How does a protein grip a surface where greasy and charged side chains lie side by side? This site on holo-[acyl-carrier-protein] synthase from Methylorubrum extorquens is mostly helical, and it mixes aromatic rings with many arginines. Covering the rings releases water, but burying a charge without a partner is costly.

The binder is a nanobody, and each step compares a variant with the running best. All structures and outcomes here are computed predictions, and none has been checked by experiment.

Target sequence: MILGIGTDLCDIRRIESSLERFGDRFTHRVFTDGERGKCDQRAARGPSYARRFAAKEACAKALGTGMSQGVFWRDMEVVNLPSGQPTLNLTGGAREQLARMVPAGHEARLHLTLTDEPPLAQAFVIIEAVPITATS

Starting nanobody sequence: EVQLVESGGGVVQPGGSLRLSCAASGFISYLSTLSWVRQAPGKGPEWVSSIEVLLGDTMYADSVKGRFTISRDNSKNTLYLQMNSLRPEDTALYYCAKDNPLTGTLERSSQGTLVTVSS

Predicted structure:
């Protein structure tokens, strides 16, 4: 069953402005060391940061909290599965909120997709609960 | 569409204090800047104070530094202006606005709240 859905459109130019104006204050507030390492390797850092920013906003919407109730930016890390597919790794308050949403006998699955078409970056997040099956 | 609704205005004596509130209905981007603007009778709008939503950085017009404090409660989606040591020249219609960071324009969606400082 679907527990939550979230989407966000992020204007890459607003991210680029924040990078220029605030530098490390912006990136360290919002992004993990892993995310910054990945984004800073790119020749054009703006789109990479914007996709991740949109992913975190979309995730916070899917959790139903926004950036409130103990859900912080860096608690929602964009990572890649071994397949290369992006997903979110939730820690701290974001993980706690997710756990509160999941019915007994179920486990959460989080789905993330990212794209950009300048000047916009976009993310979609679906949170679903699937039954835990012991033998089937 | 974000709608901003101000409250907390009134009549106060010089040297007094007042706290304005601005409640937002709808989503405010974390990349936004929220501002207080005032307009005295017969005068143009004057920027008073701003707060960056994400980083919490605050800015003040020189005329209000040390007397006014802007703050924000994200959980209530509400912007505040604490006004201390009020002077007759602070008399104005006060309203809150959200910027468009790409164009620099302020977006006002309500008529504001009147502050009158009189002896």
């Amino acid at each position: 069953m679907i527990l939550g859905i979230g989407t966000d459109l992020c204007d890459i130019r607003r991210i680029e402005s924040s990078l220029e104006r605030f530098g490390d204050r912006f990136t360290h507030r919002v992004f993990t060391d892993g995310e910054r390492g990945k984004c800073d390797q790119r020749a054009a850092r703006g789109p990479s940061y914007a996709r991740r920013f949109a992913a975190k906003e979309a995730c916070a919407k899917a959790l139903g909290t926004g950036m409130s109730q103990g859900v912080f930016w860096r608690d929602m890390e964009v990572v890649n599965l071994p397949s290369g597919q992006p997903t979110l790794n939730l820690t701290g308050g974001a993980r706690e909120q997710l756990a509160r949403m999941v019915p007994a006998g179920h486990e959460a699955r989080l789905h993330l997709t990212l794209t950009d078409e300048p000047p916009l970056a976009q993310a979609f997040v679906i949170i679903e609960a699937v039954p835990i099956t012991a033998t089937s | 569409e974000v709608q901003l609704v101000e409250s907390g205005g009134g009549v106060v004596q010089p040297g007094g204090s007042l706290r304005l509130s601005c409640a937002a209905s709808g989503f405010i981007s974390y990349l936004s800047t929220l501002s207080w603007v005032r307009q005295a009778p017969g005068k143009g709008p004057e920027w008073v104070s701003s707060i960056e939503v994400l980083l919490g950085d605050t800015m003040y017009a020189d005329s209000v530094k040390g007397r006014f404090t802007i703050s924000r409660d994200n959980s209530k989606n509400t912007l505040y202006l604490q006004m201390n040591s009020l002077r007759p020249e602070d008399t104005a219609l006060y309203y809150c606005a959200k910027d468009n960071p790409l164009t620099g324009t302020l977006e006002r969606s309500s008529q504001g709240t009147l502050v009158t400082v009189s002896s």

Residues are numbered sequentially along each chain, without an antibody numbering scheme. CDR1, CDR2 and CDR3 are the nanobody's binding loops.

## Step 1

Problem: Is L54Q/L102W, in CDR2 and CDR3, predicted to bind more poorly than the starting design?

Solution: Yes, it is a poorer binder in the prediction, and the start remains the running best. One leucine becomes polar and the other a bulky aromatic. Neither design can be placed reliably on the target, so contacts cannot explain the loss.

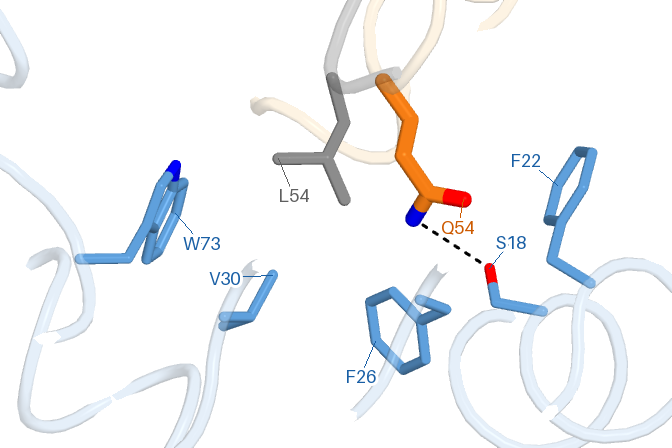
L54Q near target F22, F26, V30 and W73, with the old side chain gray, the new one orange and target residues blue. The close-ups each come from a single predicted structure, whose polar contacts are dashed; a bond that most other predictions lack is treated as absent in the text.

## Step 2

Problem: What verdict would you give L55Q, in CDR2?

Solution: Unfavorable; predicted binding goes down, and the mutation is dropped. Again neither design has a dependable position on the target, but the result suggests that this position prefers a hydrophobic side chain to an amide.

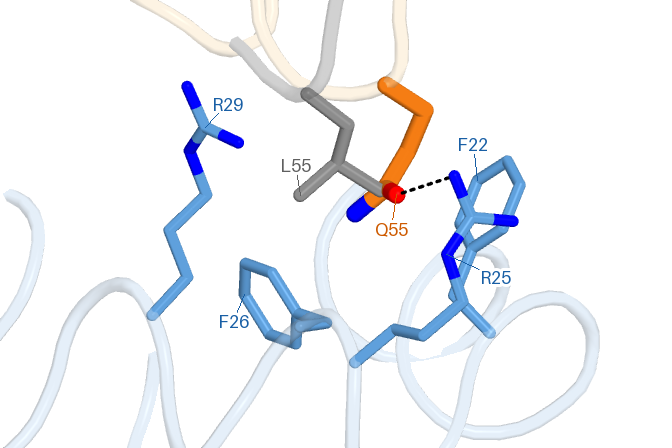
L55Q with target F22, R25, F26 and R29.

## Step 3

Problem: What does L55M/D57E, in CDR2, do to target engagement?

Solution: Engagement is predicted to be stronger, and this becomes the running best. The nanobody now adopts a credible pose. Its M55 lies against target F22, R25, F26 and R29, while its E57 touches target F22 and forms a salt bridge with R21. Flexible methionine plausibly fits among the rings and arginine stems, and glutamate reaches farther than aspartate, but the gain belongs to the pair.

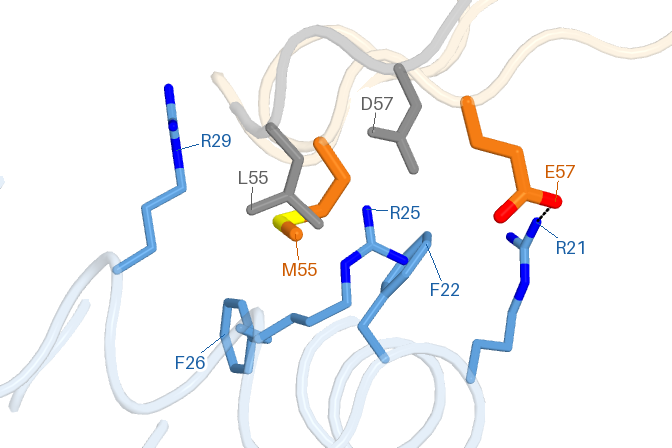
L55M/D57E with target R21, F22, R25, F26 and R29.

## Step 4

Problem: Is E52Y, in CDR2, predicted to improve on the running best?

Solution: No, it is roughly equal, so E52 stays. Both side chains rest against target F22, and tyrosine adds a hydrogen bond to target S18. New contacts also appear elsewhere, including binder L54 with target F53, yet they bring no net benefit.

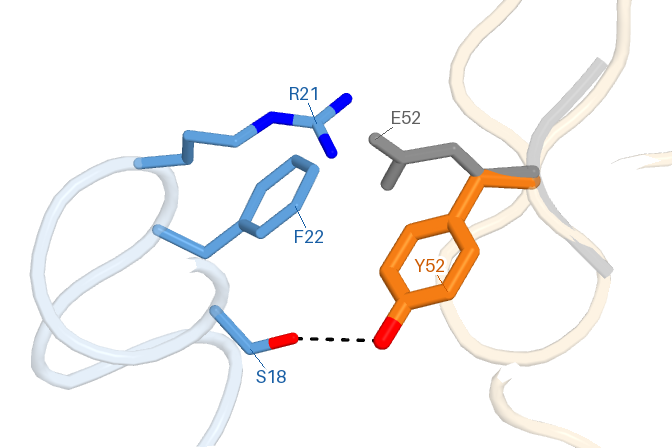
E52Y with target S18, R21 and F22.

## Step 5

Problem: Does Y30G, in CDR1, make a poorer binder than the running best?

Solution: No, it is predicted to bind better and is carried forward. Tyrosine lay against target M67 and W73, whereas glycine only grazes target F53, E57 and W73. Meanwhile, binder F27 gains contact with target G66, and binder S29 hydrogen-bonds to target E57. Removing the ring may let the surrounding loop settle more closely.

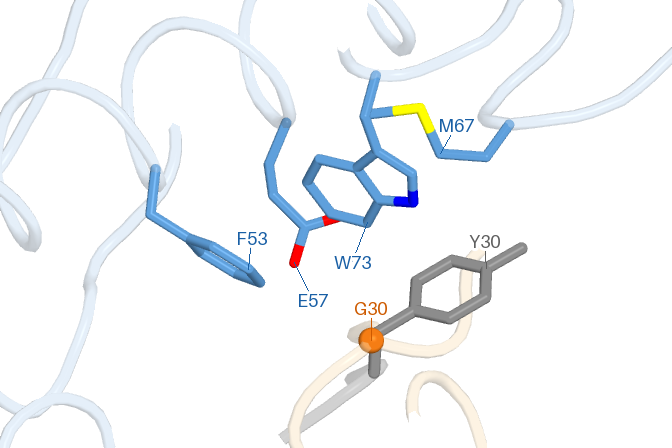
Y30G with target F53, E57, M67 and W73.

## Step 6

Problem: How would you judge T105V, in CDR3?

Solution: Neutral; modelled binding is flat, and T105 stays. Neither side chain keeps a lasting contact with the target, which probably explains why trading a hydroxyl for a methyl matters little. A new hydrogen bond from the binder's P101 backbone to target R14 gives no overall advantage.

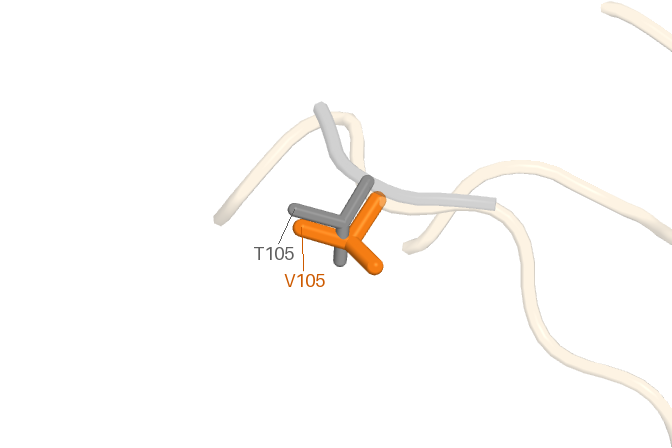
T105V, with no target residue close enough to draw.

## Step 7

Problem: How should engagement respond to F27R/E57Q/P101W, which alters all three loops?

Solution: Weaker engagement is predicted, and the variant is set aside. Binder F27 touched target K61, T65 and G66; arginine loses the K61 contact but hydrogen-bonds to the target backbone at G64 and T65. Binder Q57 still meets target F22 but loses the salt bridge to R25. Binder W101 leans on target R13 and R14, where proline only brushed D11 and R14. A positive charge near target K61 may be costly, though no mutation is isolated here.

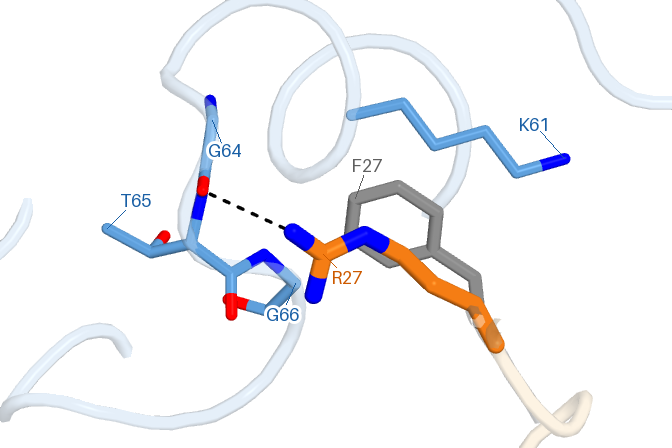
F27R with target K61, G64, T65 and G66.

## Step 8

Problem: Would the binder's E57Y, in CDR2, be a predicted improvement?

Solution: No, it comes out about level, and glutamate is kept. Tyrosine preserves contact with target F22 and gives up the salt bridge to R25. Backbone hydrogen bonding to target R14 shifts from binder L31 to N100 and P101, and binder F27 leaves target K61. The salt bridge appears replaceable, at least with these adjustments.

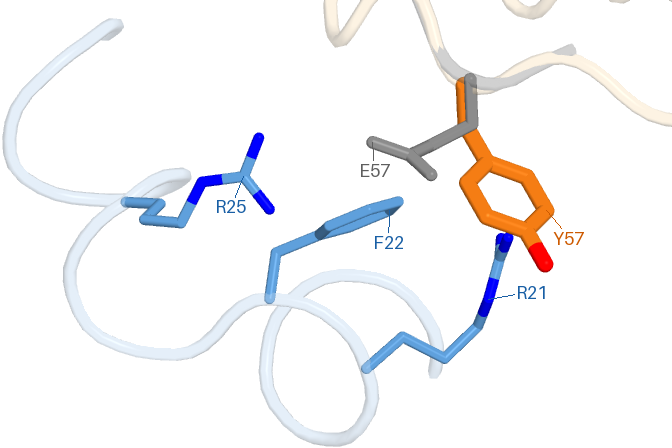
Binder E57Y with target R21, F22 and R25.

## Step 9

Problem: Is the CDR2 variant L54F a poorer binder than the running best?

Solution: Yes, it is predicted to be far poorer, so L54 stays. Both residues contact target F26, R29, V30 and W73 and make a backbone hydrogen bond to R29. Some contacts are even gained elsewhere, so the contacts do not explain the drop. One possibility is that this hollow accommodates a branched leucine much better than a larger, rigid ring.

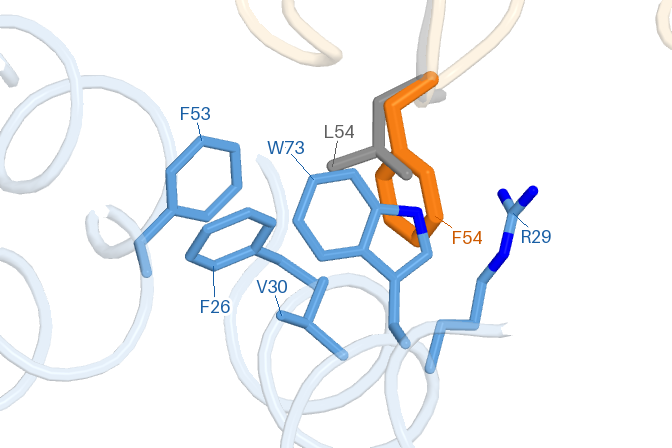
L54F with target F26, R29, V30, F53 and W73.

## Step 10

Problem: What is your verdict on N100D, in CDR3?

Solution: Neutral; predicted binding holds steady, and N100 remains. Neither residue contacts the target consistently, although binder F27 gains contact with target E57. An added negative charge seems to offer little without a partner, even at an arginine-rich site.

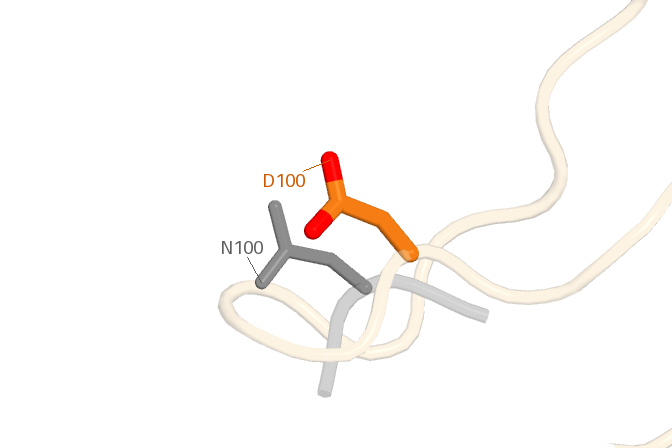
N100D, with no target residue near enough to show.

## Step 11

Problem: What consequence would you predict for L31W, in CDR1?

Solution: No real change in engagement is expected, and L31 is retained. Tryptophan covers target R14, I15 and F53 as leucine did, but loses the backbone hydrogen bond to R14. The binder's framework gains contacts with target S68 and Q69, while binder L54 loses packing against target R29 and V30, and binder D99 loses its salt bridge to target R14. The gains and losses may cancel.

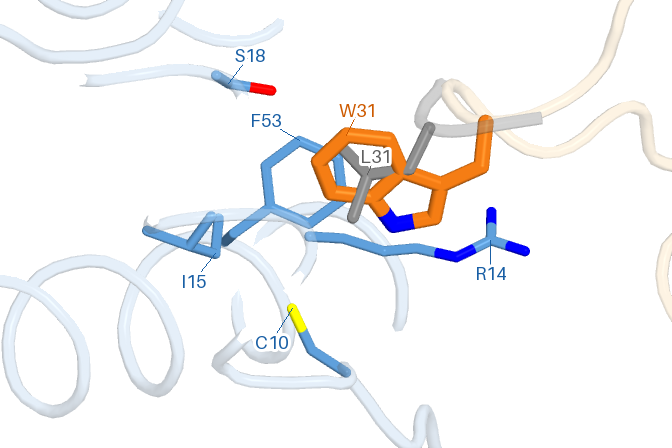
L31W with target R14, I15 and F53.

## Step 12

Problem: Is M55Q/E57D, in CDR2, predicted to improve on the running best?

Solution: No, it is a step backward and is discarded. Binder Q55 keeps contact with target F22 and hydrogen-bonds to R25, but loses methionine's packing against R25, F26 and R29. Binder D57 retains the salt bridge to target R25 but leaves F22. Lost nonpolar contact is a likely cause, consistent with L55Q earlier, although either mutation could contribute.

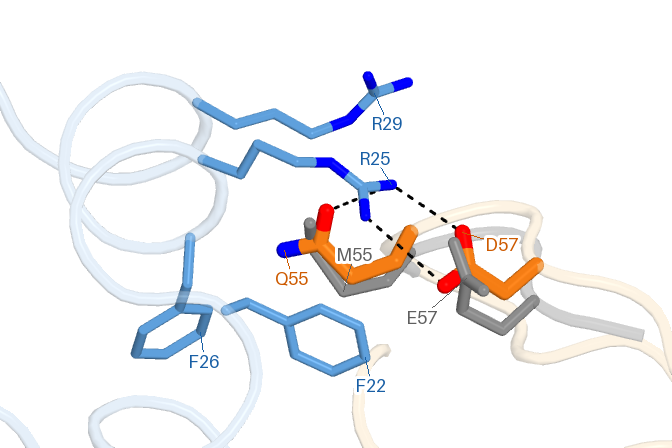
M55Q/E57D with target F22, R25, F26 and R29.

## Step 13

Problem: Does D99Q, in CDR3, give a poorer binder?

Solution: No, the prediction is an equivalent binder, and D99 stays. Glutamine gives up the salt bridge to target R14 and finds no steady partner. Elsewhere, binder F27 meets target E57 and binder L54 meets target F53. These contacts may compensate, or the salt bridge may be worth little.

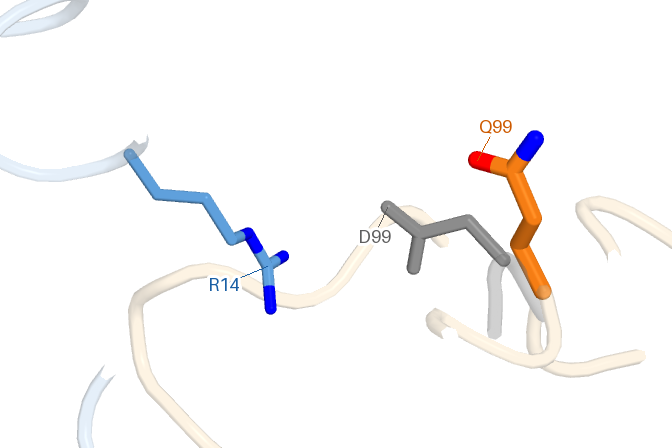
D99Q with target R14.

## Step 14

Problem: What verdict would you give M55R/P101H, in CDR2 and CDR3?

Solution: Strongly unfavorable; predicted binding falls sharply, and neither mutation is kept. Binder M55 sat among target F22, R25, F26 and R29, and binder P101 skimmed target D11 and R14, but the variant cannot be placed reliably. An arginine beside two target arginines could well be repelled, though the histidine's share is unknown.

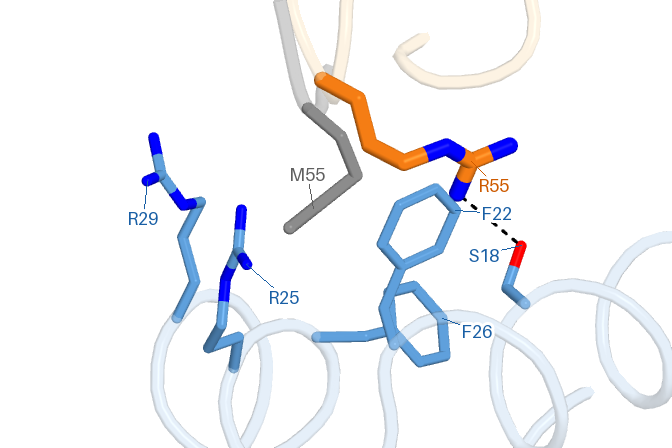
M55R with target F22, R25, F26 and R29.

## Step 15

Problem: What happens to target engagement with E52Y/E57D, both in CDR2?

Solution: It is predicted to stay much the same, so the running best stands. Binder Y52 trades a salt bridge with target R21 for contact with F22 and a hydrogen bond to S18. Binder D57 still touches target F22 and now pairs with R21 as well as R25. The remaining acid may take over the role of the one removed.

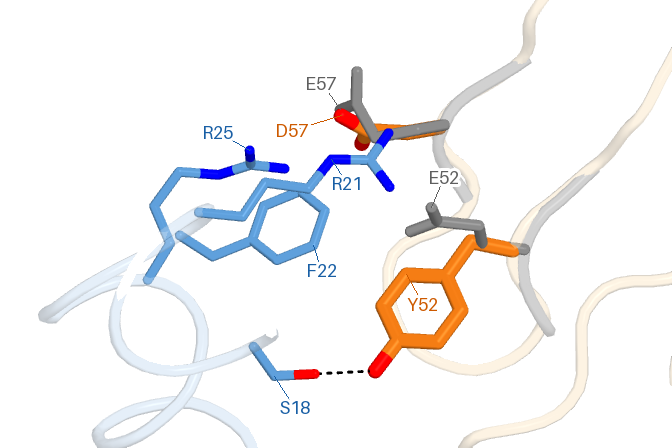
E52Y/E57D with target S18, R21, F22 and R25.

## Step 16

Problem: Would E52D/V53L, in CDR2, count as a predicted improvement?

Solution: No, it ranks lower and is dropped. The shorter acid loses the salt bridge to target R21, and neither valine nor leucine at binder position 53 has a steady target contact. Unlike tyrosine, aspartate offers no packing in exchange, and leucine might disturb the loop. The two effects cannot be separated.

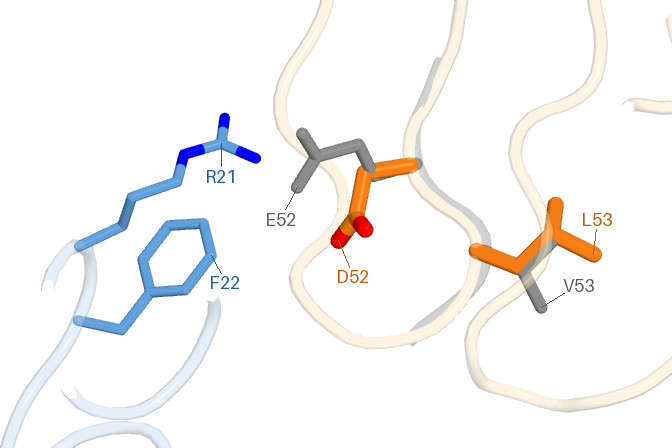
E52D/V53L with target R21 and F22.

## Step 17

Problem: Is E52F/G56E/P101G, spanning CDR2 and CDR3, a poorer binder than the running best?

Solution: No, it is predicted to bind slightly better, and all three mutations are kept. Binder F52 exchanges the salt bridge with target R21 for packing against F22, and binder E56 lightly touches target R29. Binder G101 makes a backbone hydrogen bond to target R14, which proline only brushed in the running best. Binder F27 gains contact with target E57, while binder L54 loses packing against target R29. No single mutation can claim the small gain.

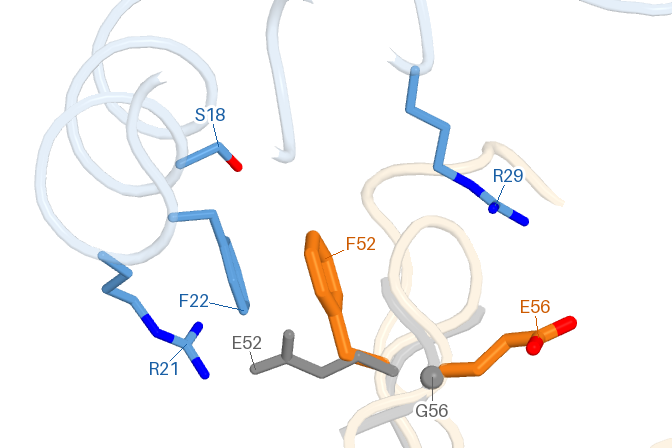
E52F/G56E with target S18, R21, F22 and R29.

## What the target wants

The best design overall carries Y30G/E52F/L55M/G56E/D57E/P101G. It ranks far above the start, and its interface is predicted with moderate confidence.

Final nanobody sequence: EVQLVESGGGVVQPGGSLRLSCAASGFISGLSTLSWVRQAPGKGPEWVSSIFVLMEETMYADSVKGRFTISRDNSKNTLYLQMNSLRPEDTALYYCAKDNGLTGTLERSSQGTLVTVSS

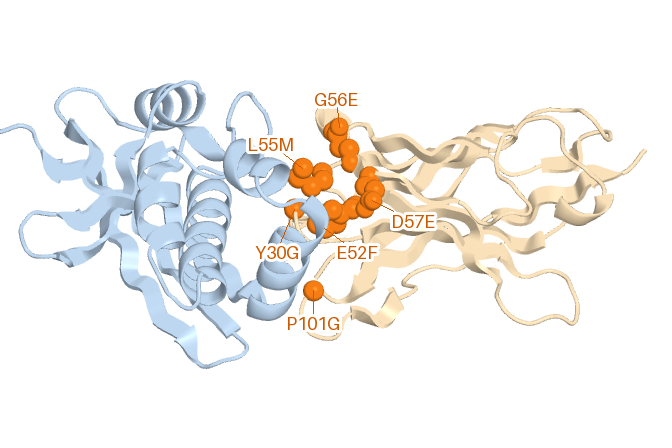
The final complex, with the target pale blue, the binder pale orange and side chains that differ from the start as orange spheres.

The predictions favor a hydrophobic center in CDR2. Leucine at binder position 54 fits against target F26, V30 and W73, with its backbone bonded to R29, and methionine at 55 lies among target F22, R25, F26 and R29. The flanks are more tolerant. Binder F52 and E57 both meet target F22, and the glutamate pairs with target R21, but either position accepts an acid or an aromatic ring.

In CDR1, the predictions favor glycine over tyrosine at 30, with the binder's G30 backbone and S29 bonded to target E57. Binder F27 rests against target E57, K61 and G66, and a hydrophobic residue at binder position 31 covers target R14, I15 and F53. CDR3 meets target R14 through binder D99 and the G101 backbone, although the acid appears dispensable.

The clearest things to avoid, by these predictions, are phenylalanine at binder position 54, glutamine at 55 and tyrosine at 30. Glutamine at 54, arginine at 27 or 55 and aspartate at 52 are also suspect, though each was tried only alongside other mutations. Extra contacts alone often change nothing, and a well-fitted nonpolar pair at 54 and 55 appears to matter more.